The target is a DUF7683 domain-containing protein from the Rhizobium/Agrobacterium group.

Target sequence: MQKVERYIASFEKTGSRLLIKKVRIPGDDLEYLKTIFAVKDDDPCMYDYYDLTEDLAEKLIERYGFEFSFSEFDYALGAEAV

Starting antibody Fv, with heavy and light chains each numbered sequentially: VH: QVQLVQSGAEVKKPGSSVKVSCKASGGTFEVHMISWVRQAPGQGLEWMGWIVTVDGSTNYAQKFQGRVIITADESSNTAYMELNSLKSEDTAVYYCAKNPPFYELPNSGGRLNILAIWGQGTMVTVSS VL: DIVLTQTPLSLPVSLGDQASISCRSSQSSDDGDGNNYVHWYLQKPGQSPKLLIYKTSNRFSGVPDRFSGSGSGTDFTLKISRVEAEDLGVYFCSQKGKGYPLTFGAGTKLELK

The predicted pose of the binder on its target:
Amino acid sequence: MQKVERYIASFEKTGSRLLIKKVRIPGDDLEYLKTIFAVKDDDPCMYDYYDLTEDLAEKLIERYGFEFSFSEFDYALGAEAV
Amino acid sequence: QVQLVQSGAEVKKPGSSVKVSCKASGGTFEVHMISWVRQAPGQGLEWMGWIVTVDGSTNYAQKFQGRVIITADESSNTAYMELNSLKSEDTAVYYCAKNPPFYELPNSGGRLNILAIWGQGTMVTVSS
Amino acid sequence: DIVLTQTPLSLPVSLGDQASISCRSSQSSDDGDGNNYVHWYLQKPGQSPKLLIYKTSNRFSGVPDRFSGSGSGTDFTLKISRVEAEDLGVYFCSQKGKGYPLTFGAGTKLELK
């Protein structure tokens, strides 16, 4: 059975709007993430992508020390198979 | 670019079963959610269910609950849809479809239920 | 289940016309994050459906900018600013809301007059 790794993906707001960066969320922190995101009923393991708001970003800064610039980028929580 | 290639057309008798395969190739590391959608001749699209390939979890449309079994073989990147107790009304093209790739642009949240990549379809004909 | 009602069911056009297709949902398709997950597909004769617009208004990769989507609540619209021959076929809207299965509208056939 494959593991998943979780990350915060950054997307440019202008230009190509491509994914430019992924920053890994350390460890297996699913239970914490479920406390701050509005988890979909049919996605209990958070395999889907979840867009970040500025309010959510403040919680991620506090817990992980991430840096965000919402004037330049859009962000989402994602998962990928290992 | 992920591509979905399905198994070939089938002719079945009422009461039998069919199992259609859907192989993902050219894939990435992203989580795959494979949906199955059918289309009877001259009709619209009807969602049957999905599977998350990384853990095998499934969700079936109520209409097909008890008759459909969706599975995946992660080692071969192949999903399967088996429909049992076939009736003439099950004559349709059966499609597999999957979520867009992770490198899509902003507003990517909630993407697993977006059917971006479709297989070529598999015609299943149920007749006496 | 959320029922999607598409109008019109058949839309005859001349090439170069503007076209507008409506999709009305029986309930809001809120997924718990405030977004509306209404998507649009085109199925050309003998082909698989292909995604055009996702999450109301976002064009999928490779979709020409003559296609646009809009809407909120229960009312959603797909517009084609200048119809080309390659645009002919059946258009389906779809939705996946929190607590509801994925459903499709019955389709709108875009065809030449």
């Amino acid at each position: 059975m494959q593991k998943v790794e979780r990350y915060i993906a950054s997307f440019e707001k202008t230009g190509s709007r491509l994914l430019i960066k992924k920053v890994r969320i350390p460890g297996d922190d699913l239970e914490y993430l479920k406390t701050i995101f509005a988890v979909k009923d049919d996605d209990p393991c958070m395999y889907d992508y979840y867009d970040l708001t500025e309010d959510l970003a403040e919680k991620l800064i506090e817990r992980y020390g991430f840096e965000f610039s919402f004037s330049e980028f859009d962000y989402a929580l994602g998962a990928e198979a290992v | 670019q992920v591509q979905l290639v399905q198994s070939g057309a089938e002719v079945k008798k009422p009461g039998s079963s069919v199992k259609v395969s859907c192989k993902a190739s050219g894939g990435t590391f992203e989580v795959h959610m494979i949906s199955w959608v059918r289309q009877a001749p001259g009709q619209g699209l009807e969602w049957m269910g999905w599977i998350v390939t990384v853990d095998g979890s499934t969700n079936y449309a109520q209409k097909f609950q008890g008759r459909v079994i969706i599975t995946a073989d992660e080692s071969s990147n192949t999903a399967y849809m088996e429909l049992n107790s076939l009736k003439s009304e099950d004559t349709a093209v059966y499609y597999c479809a999957k979520n867009p790739p992770f490198y899509e642009l902003p507003n990517s949240g909630g993407r697993l239920n977006i059917l971006a990549i479709w297989g070529q379809g598999t015609m299943v004909t149920v007749s006496s | 289940d959320i029922v999607l009602t598409q109008t019109p069911l058949s839309l005859p056009v001349s090439l170069g016309d503007q076209a507008s297709i409506s999709c009305r949902s029986s309930q809001s398709s809120d997924d718990g994050d405030g977004n509306n997950y209404v998507h649009w597909y085109l199925q050309k004769p003998g082909q698989s459906p292909k995604l055009l617009i996702y999450k109301t208004s976002n064009r999928f990769s490779g979709v020409p900018d003559r296609f646009s989507g809009s809407g909120s609540g229960t009312d959603f619209t797909l517009k084609i600013s200048r119809v080309e021959a390659e645009d002919l076929g059946v258009y389906f809207c779809s939705q996946k809301g929190k607590g509801y299965p994925l459903t499709f509208g019955a389709g709108t056939k875009l065809e030449l007059k």

Every structure and binding outcome described here is predicted by computation, not measured.

## Candidate 1: heavy V54S

Heavy V54S replaces a CDR-H2 valine that rests against target Gln2, Val4 and Tyr47. The substitution is predicted to destabilize the complex greatly relative to the starting design, which remains the reference. No reliable pose emerges; serine is probably too small and polar for this partly hydrophobic patch.

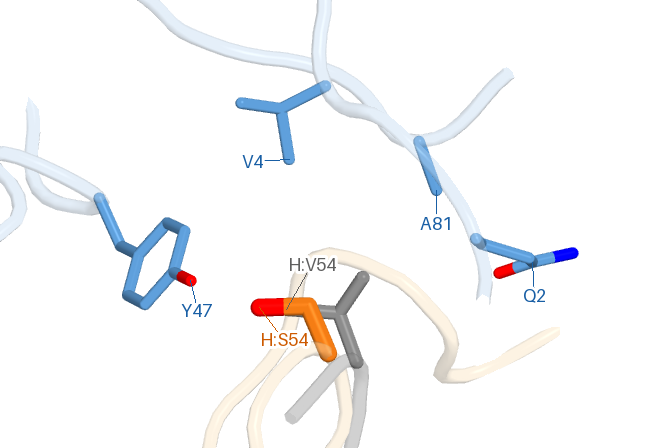
Heavy V54S, overlaid on the earlier pose, with the old side chain gray, the new one orange and target Gln2, Val4 and Tyr47 blue. Each close-up shows one of several predicted models, with close polar atoms joined by dashes; the text counts only contacts that most of the models share.

## Candidate 2: heavy F102Y, N107Y, R111L

In CDR-H3, heavy Phe102 contacts target Leu19 and Tyr49, heavy Asn107 grazes target Asp51, and heavy Arg111 meets target Tyr49 while its backbone hydrogen-bonds to target Asp48. Carrying F102Y, N107Y and R111L, the antibody is predicted to bind more strongly and becomes the reference.

Heavy Tyr102 hydrogen-bonds to target Asp48, and heavy Leu111 keeps the backbone bond. Heavy Tyr107 lies against target Phe11, Tyr49 and Ala76, hydrogen-bonding to target Asp51 and, through its backbone, to target Arg17. Unchanged heavy Tyr103 gains a bond to target Glu80. The tyrosines plausibly suit this mixed aromatic and acidic surface, although no substitution is tested alone.

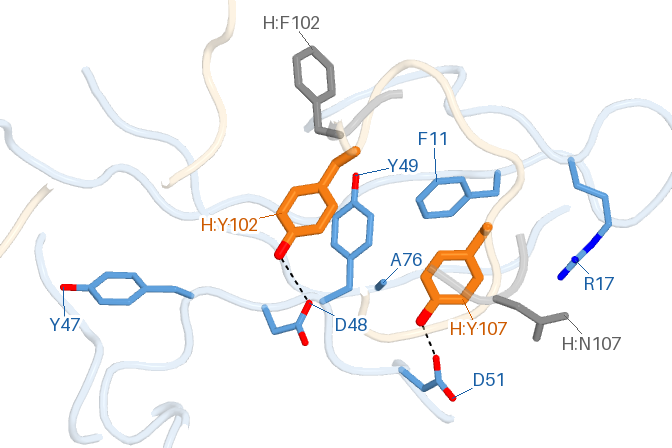
Heavy N107Y and F102Y near target Phe11, Arg17, Asp48, Tyr49 and Asp51, with the old binder overlaid on the new pose.

## Candidate 3: heavy D55T

Heavy Asp55 leans on target Tyr47 and hydrogen-bonds to it. With D55T in place, modelled engagement of the target is far worse than for the reference. The antibody cannot be placed with confidence, perhaps because branched threonine cannot reproduce the carboxylate's bonding geometry.

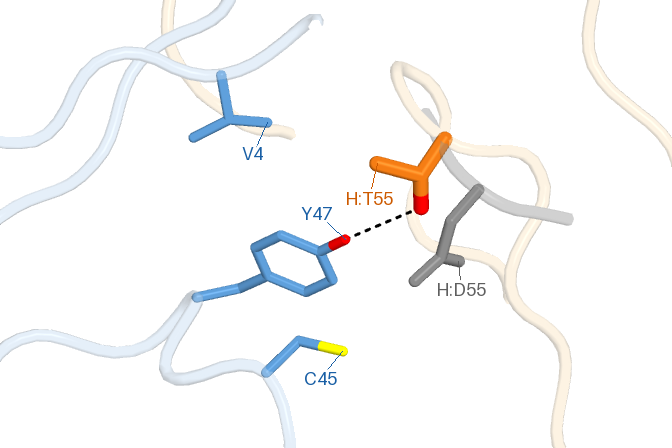
Heavy D55T beside target Val4, Cys45 and Tyr47.

## Candidate 4: heavy G110N

Heavy Gly110 only brushes target Lys40, Asp48 and Tyr49. Against the reference, G110N is computed to be worse. Asparagine settles against target Lys40 and Asp48, while heavy Tyr103 loses its bond to target Glu80. A side chain here may disturb a CDR-H3 conformation that glycine permits.

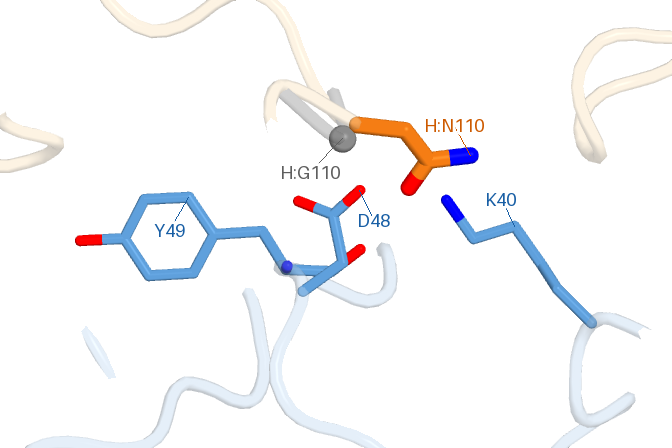
Heavy G110N beside target Lys40, Asp48 and Tyr49.

## Candidate 5: heavy V54S

Heavy V54S recurs on the current reference, where the valine still contacts target Gln2, Val4 and Tyr47. The predicted outcome is a much less stable complex. Serine retains only the Gln2 contact, suggesting that nonpolar packing against target Val4 and Tyr47 matters.

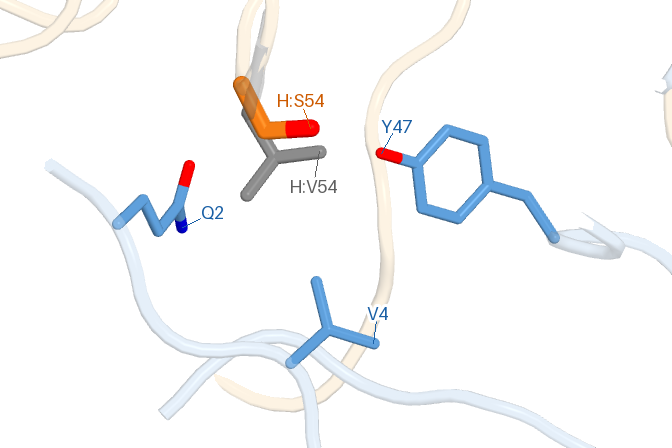
Heavy V54S with target Gln2, Val4 and Tyr47.

## Candidate 6: heavy G110R

Heavy G110R puts a positive charge where glycine skims target Lys40, Asp48 and Tyr49. This candidate is expected to bind more weakly than the reference. Arginine forms salt bridges with target Asp42 and Asp48, but heavy Tyr102 loses its bond to Asp48, and heavy Tyr103 releases target Leu19 and Glu80. The charge pairing apparently comes at the expense of the loop's fit.

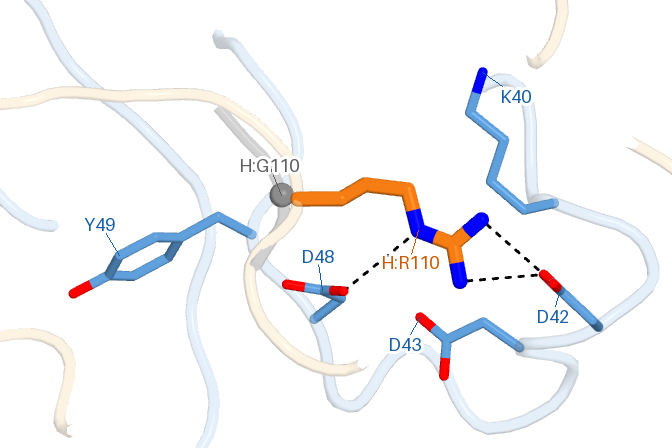
Heavy G110R among target Lys40, Asp42 and Asp48.

## Candidate 7: heavy G109K, G110R; light K96R

Heavy Gly109 and Gly110 lightly touch the surface around target Tyr49, and light Lys96 forms a salt bridge with target Asp42. With all three substituted, the target is predicted to be engaged far less well. No dependable pose is available to explain this, though replacing adjacent glycines could strain CDR-H3.

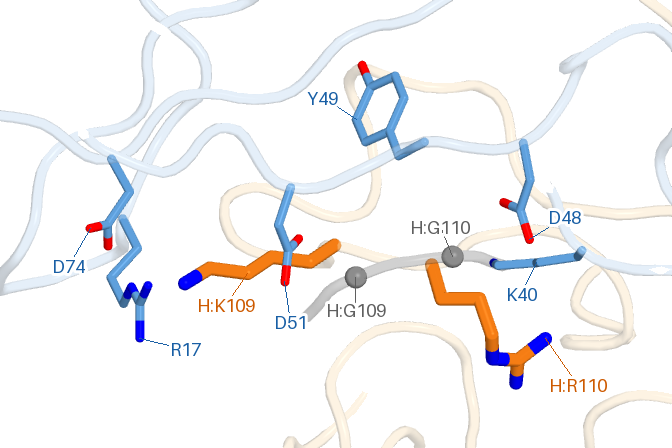
Heavy G109K and G110R near target Lys40, Asp48, Tyr49 and Asp51.

## Candidate 8: heavy V31G, Y102H, P106L

Heavy Val31 contacts target Tyr47 and Glu80, heavy Tyr102 engages target Asp48 and Tyr49, and heavy Pro106 rests on target Arg17 and Leu18. Compared with the reference, the combined substitutions give a far worse prediction. The pose is uncertain, and disruption at any of these sites could be responsible.

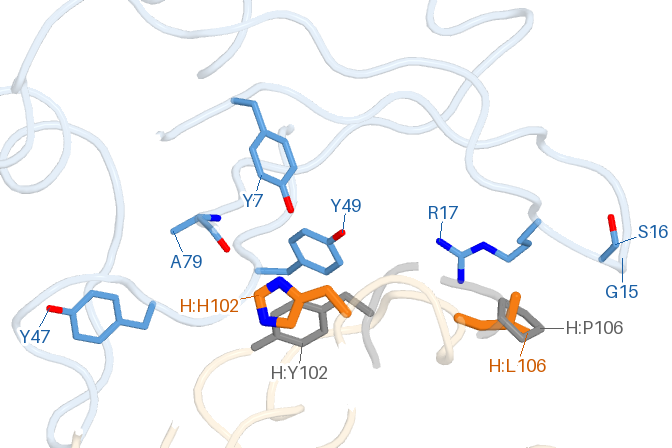
Heavy Y102H and P106L near target Arg17, Tyr47 and Tyr49.

## Candidate 9: heavy Y103F, L111P; light K98Y

Heavy Tyr103 contacts target Leu19 and hydrogen-bonds to target Lys22 and Glu80. The heavy Leu111 backbone bonds to target Asp48, and light Lys98 touches target Asp41. Together, the substitutions destabilize the modelled complex.

Heavy Phe103 keeps only target Leu19, heavy Pro111 meets target Tyr49, and light Tyr98 contacts target Lys40 and Asp41. Heavy positions 102 and 111 both lose their bonds to target Asp48, which the new packing probably fails to offset.

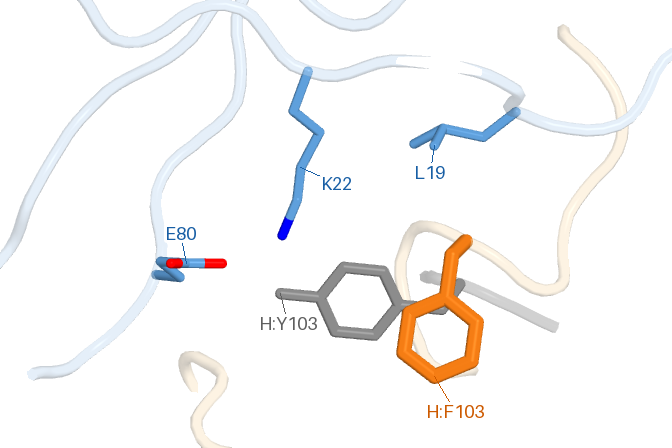
Heavy Y103F with target Leu19, Lys22 and Glu80.

## Candidate 10: heavy Y103W

Heavy Y103W enlarges the ring that engages target Leu19, Lys22 and Glu80. The antibody is predicted to bind about as well as the reference, which is retained. Tryptophan merely grazes target Leu18, so the tyrosine's contacts appear dispensable, at least with another large aromatic residue present.

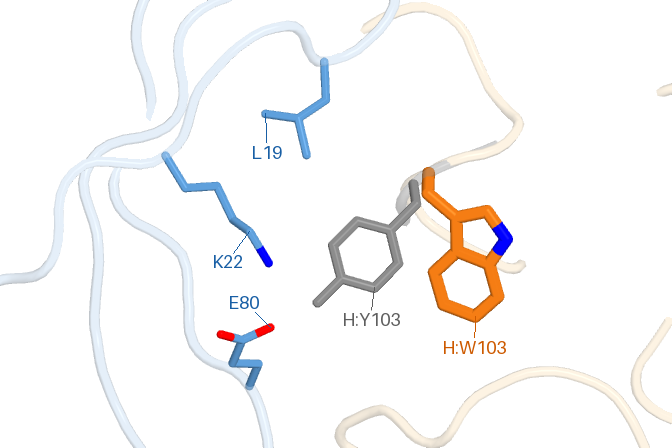
Heavy Y103W with target Leu19, Lys22 and Glu80.

## Candidate 11: heavy P106G

Heavy Pro106 sits against target Arg17 and Leu18. With P106G in place, computed engagement is far poorer than for the reference. Glycine scarcely reaches target Phe11 and Arg17, the pose shifts, and heavy Tyr102 bonds to target Tyr7 instead of Asp48. Proline's rigidity probably holds CDR-H3 in register.

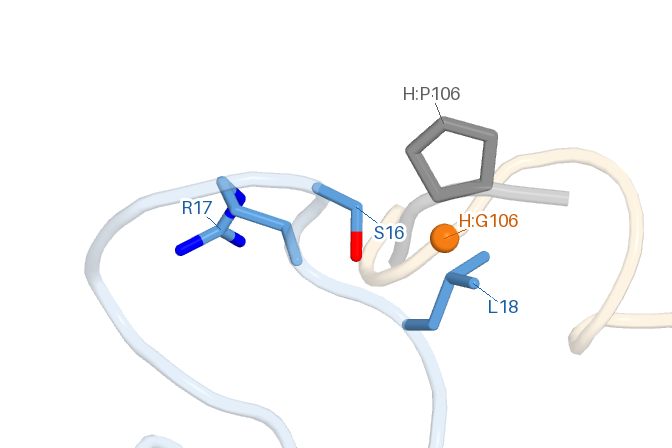
Heavy P106G beside target Ser16, Arg17 and Leu18.

## Candidate 12: heavy F29I, V31G, L105I

In CDR-H1, heavy Phe29 and Val31 contact target Glu80, with the valine also meeting target Tyr47; heavy Leu105 in CDR-H3 brushes target Leu18. Relative to the reference, this candidate is predicted to be far worse. Heavy Ile29 and Gly31 make no persistent contact, whereas heavy Ile105 behaves like leucine. Lost CDR-H1 packing is the likeliest cause, though the effects are not separated.

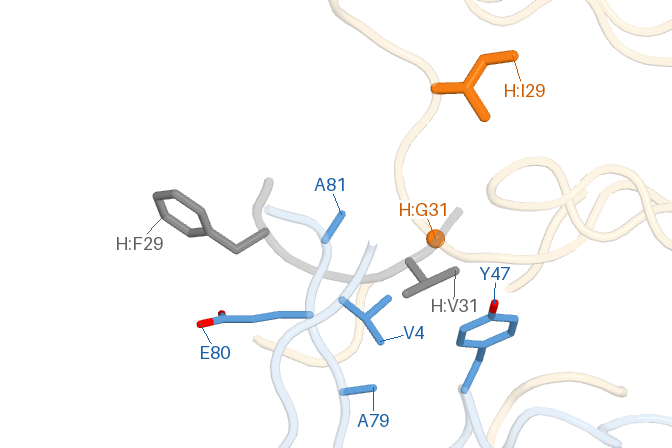
Heavy F29I and V31G near target Tyr47, Glu80 and Ala81.

## Candidate 13: heavy Y102V, Y103R; light K96Q

Heavy Tyr102 hydrogen-bonds to target Asp48, heavy Tyr103 bonds to target Lys22 and Glu80, and light Lys96 pairs with target Asp42. Substituting them is predicted to destabilize the complex severely. Heavy Val102 contacts target Leu19 and Tyr49, heavy Arg103 brings a like charge near target Lys22, and light Gln96 has no lasting contact. Repulsion and lost polar interactions may both contribute.

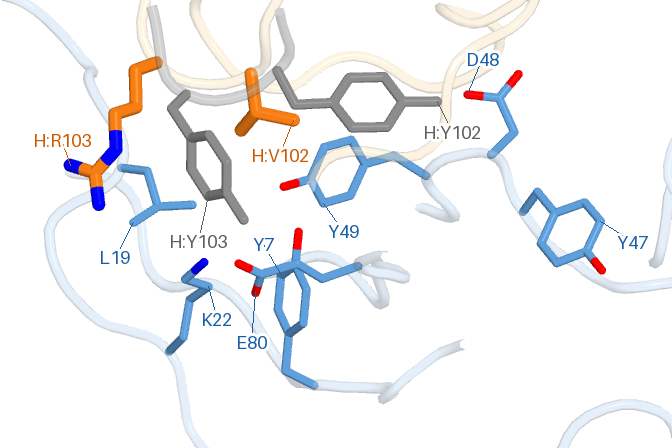
Heavy Y102V and Y103R among target Leu19, Lys22, Asp48, Tyr49 and Glu80.

## Candidate 14: heavy P106L

Heavy P106L alone replaces the proline lying on target Arg17 and Leu18. The antibody is expected to bind far more weakly than the reference. Leucine keeps the Arg17 contact, but heavy Tyr102 loses its bond to target Asp48. Because glycine has a similar effect, proline's backbone constraint seems more important than hydrophobic bulk.

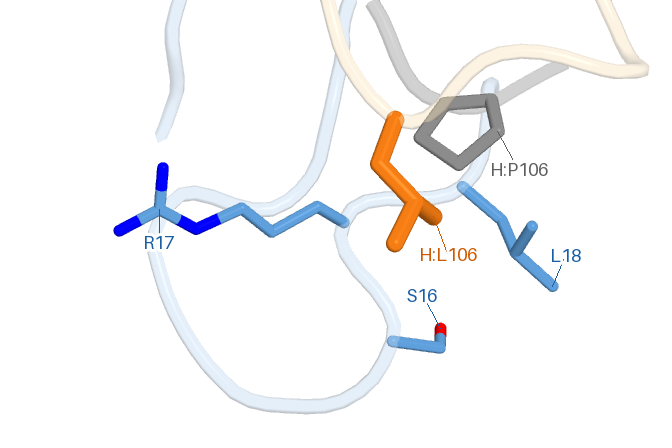
Heavy P106L beside target Ser16, Arg17 and Leu18.

## Candidate 15: heavy L112P

Heavy Leu112 nestles against target Tyr47 and Asp48, its backbone hydrogen-bonding to the latter. With L112P in place, predicted engagement falls far below that of the reference. No trustworthy pose results. Proline lacks an amide hydrogen and restricts the backbone, either of which could break that bond.

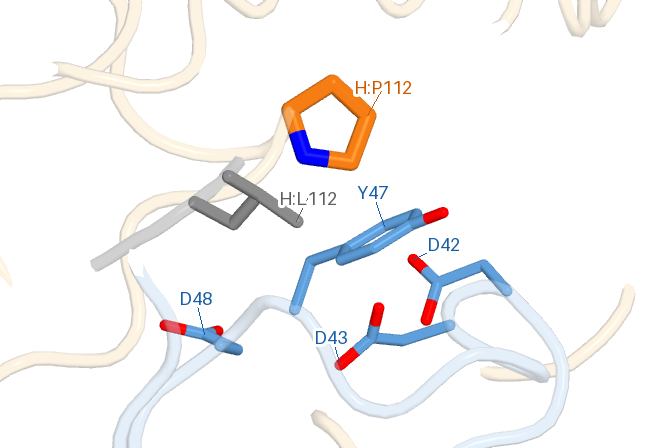
Heavy L112P, overlaid on the earlier pose, near target Asp42, Asp43, Tyr47 and Asp48.

## Candidate 16: heavy D55N, L105M, G110R

Heavy Asp55 bonds to target Tyr47, heavy Leu105 grazes target Leu18, and heavy Gly110 skims target Lys40, Asp48 and Tyr49. Against the reference, the combination is computed to be far worse.

Heavy Asn55 preserves the Tyr47 interactions, and heavy Met105 stays peripheral. Heavy Arg110 again pairs with target Asp42 and Asp48 as heavy Tyr102 loses its Asp48 bond. The contacts do not explain why the decline exceeds that of G110R alone.

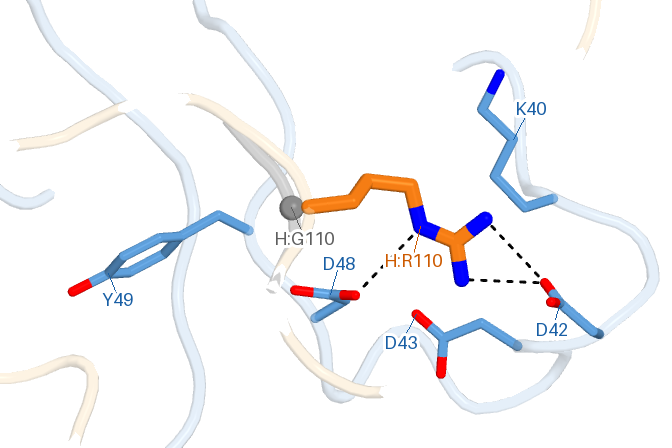
Heavy G110R with target Lys40, Asp42 and Asp48.

## Candidate 17: heavy F29M, P106E; light G99Y

Heavy Phe29 contacts target Glu80, heavy Pro106 rests on target Arg17 and Leu18, and light Gly99 just reaches target Asp41. The substitutions yield a less stable predicted complex.

Heavy Met29 keeps target Glu80 and adds a backbone bond to target Ala81, but heavy Glu106 only brushes target Arg17, and light Tyr99 finds no consistent partner. Heavy Tyr102 and Tyr103 lose hydrogen bonds, possibly because the proline no longer shapes their loop.

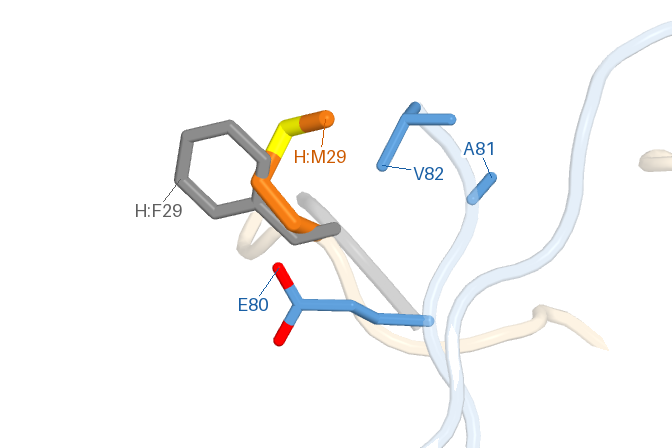
Heavy F29M beside target Glu80, Ala81 and Val82.

## Candidate 18: heavy M33R

Heavy Met33, in CDR-H1, has no sustained contact with the target. Carrying M33R, the antibody is predicted to bind more strongly and becomes the reference. Arginine forms a salt bridge with target Asp42 and hydrogen-bonds to its backbone, while light Lys96 switches its salt bridge to target Asp41. The gain likely comes from matching more of this acidic loop from a previously unused position.

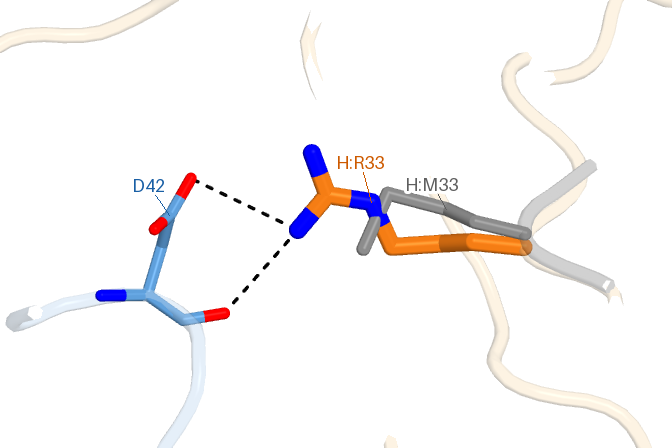
Heavy M33R with target Asp42.

## What the predictions favor

The best design overall is candidate 18, which carries heavy M33R, F102Y, N107Y and R111L. It is predicted to be far better than the starting design, with moderate confidence in its interface.

Final sequence: VH: QVQLVQSGAEVKKPGSSVKVSCKASGGTFEVHRISWVRQAPGQGLEWMGWIVTVDGSTNYAQKFQGRVIITADESSNTAYMELNSLKSEDTAVYYCAKNPPYYELPYSGGLLNILAIWGQGTMVTVSS VL: DIVLTQTPLSLPVSLGDQASISCRSSQSSDDGDGNNYVHWYLQKPGQSPKLLIYKTSNRFSGVPDRFSGSGSGTDFTLKISRVEAEDLGVYFCSQKGKGYPLTFGAGTKLELK

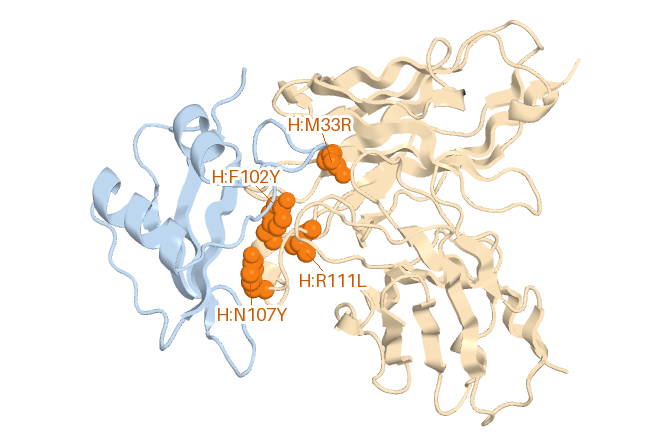
The final complex, with the target pale blue, the binder pale orange and side chains that differ from the start as orange spheres.

The predictions favor an interface centred on target Tyr47, Asp48 and Tyr49. Tyrosines at heavy 102 and 107, introduced together with heavy Leu111, combine aromatic packing with hydrogen bonds to target aspartates, while the backbone at heavy 111 and 112 holds target Asp48. Around target Tyr47 and Val4, the models favor nonpolar side chains at heavy 31 and 54 and a hydrogen-bonding aspartate at heavy 55. Positive charges at heavy 33 and light 96 complement target Asp42 and Asp41. Heavy 103 accepts tyrosine or tryptophan.

CDR-H3 fares best with proline at heavy 106 and glycine at heavy 110. The predictions argue against serine at heavy 54, threonine at heavy 55, proline at heavy 112, and new contacts, even salt bridges, that cost this loop its existing fit.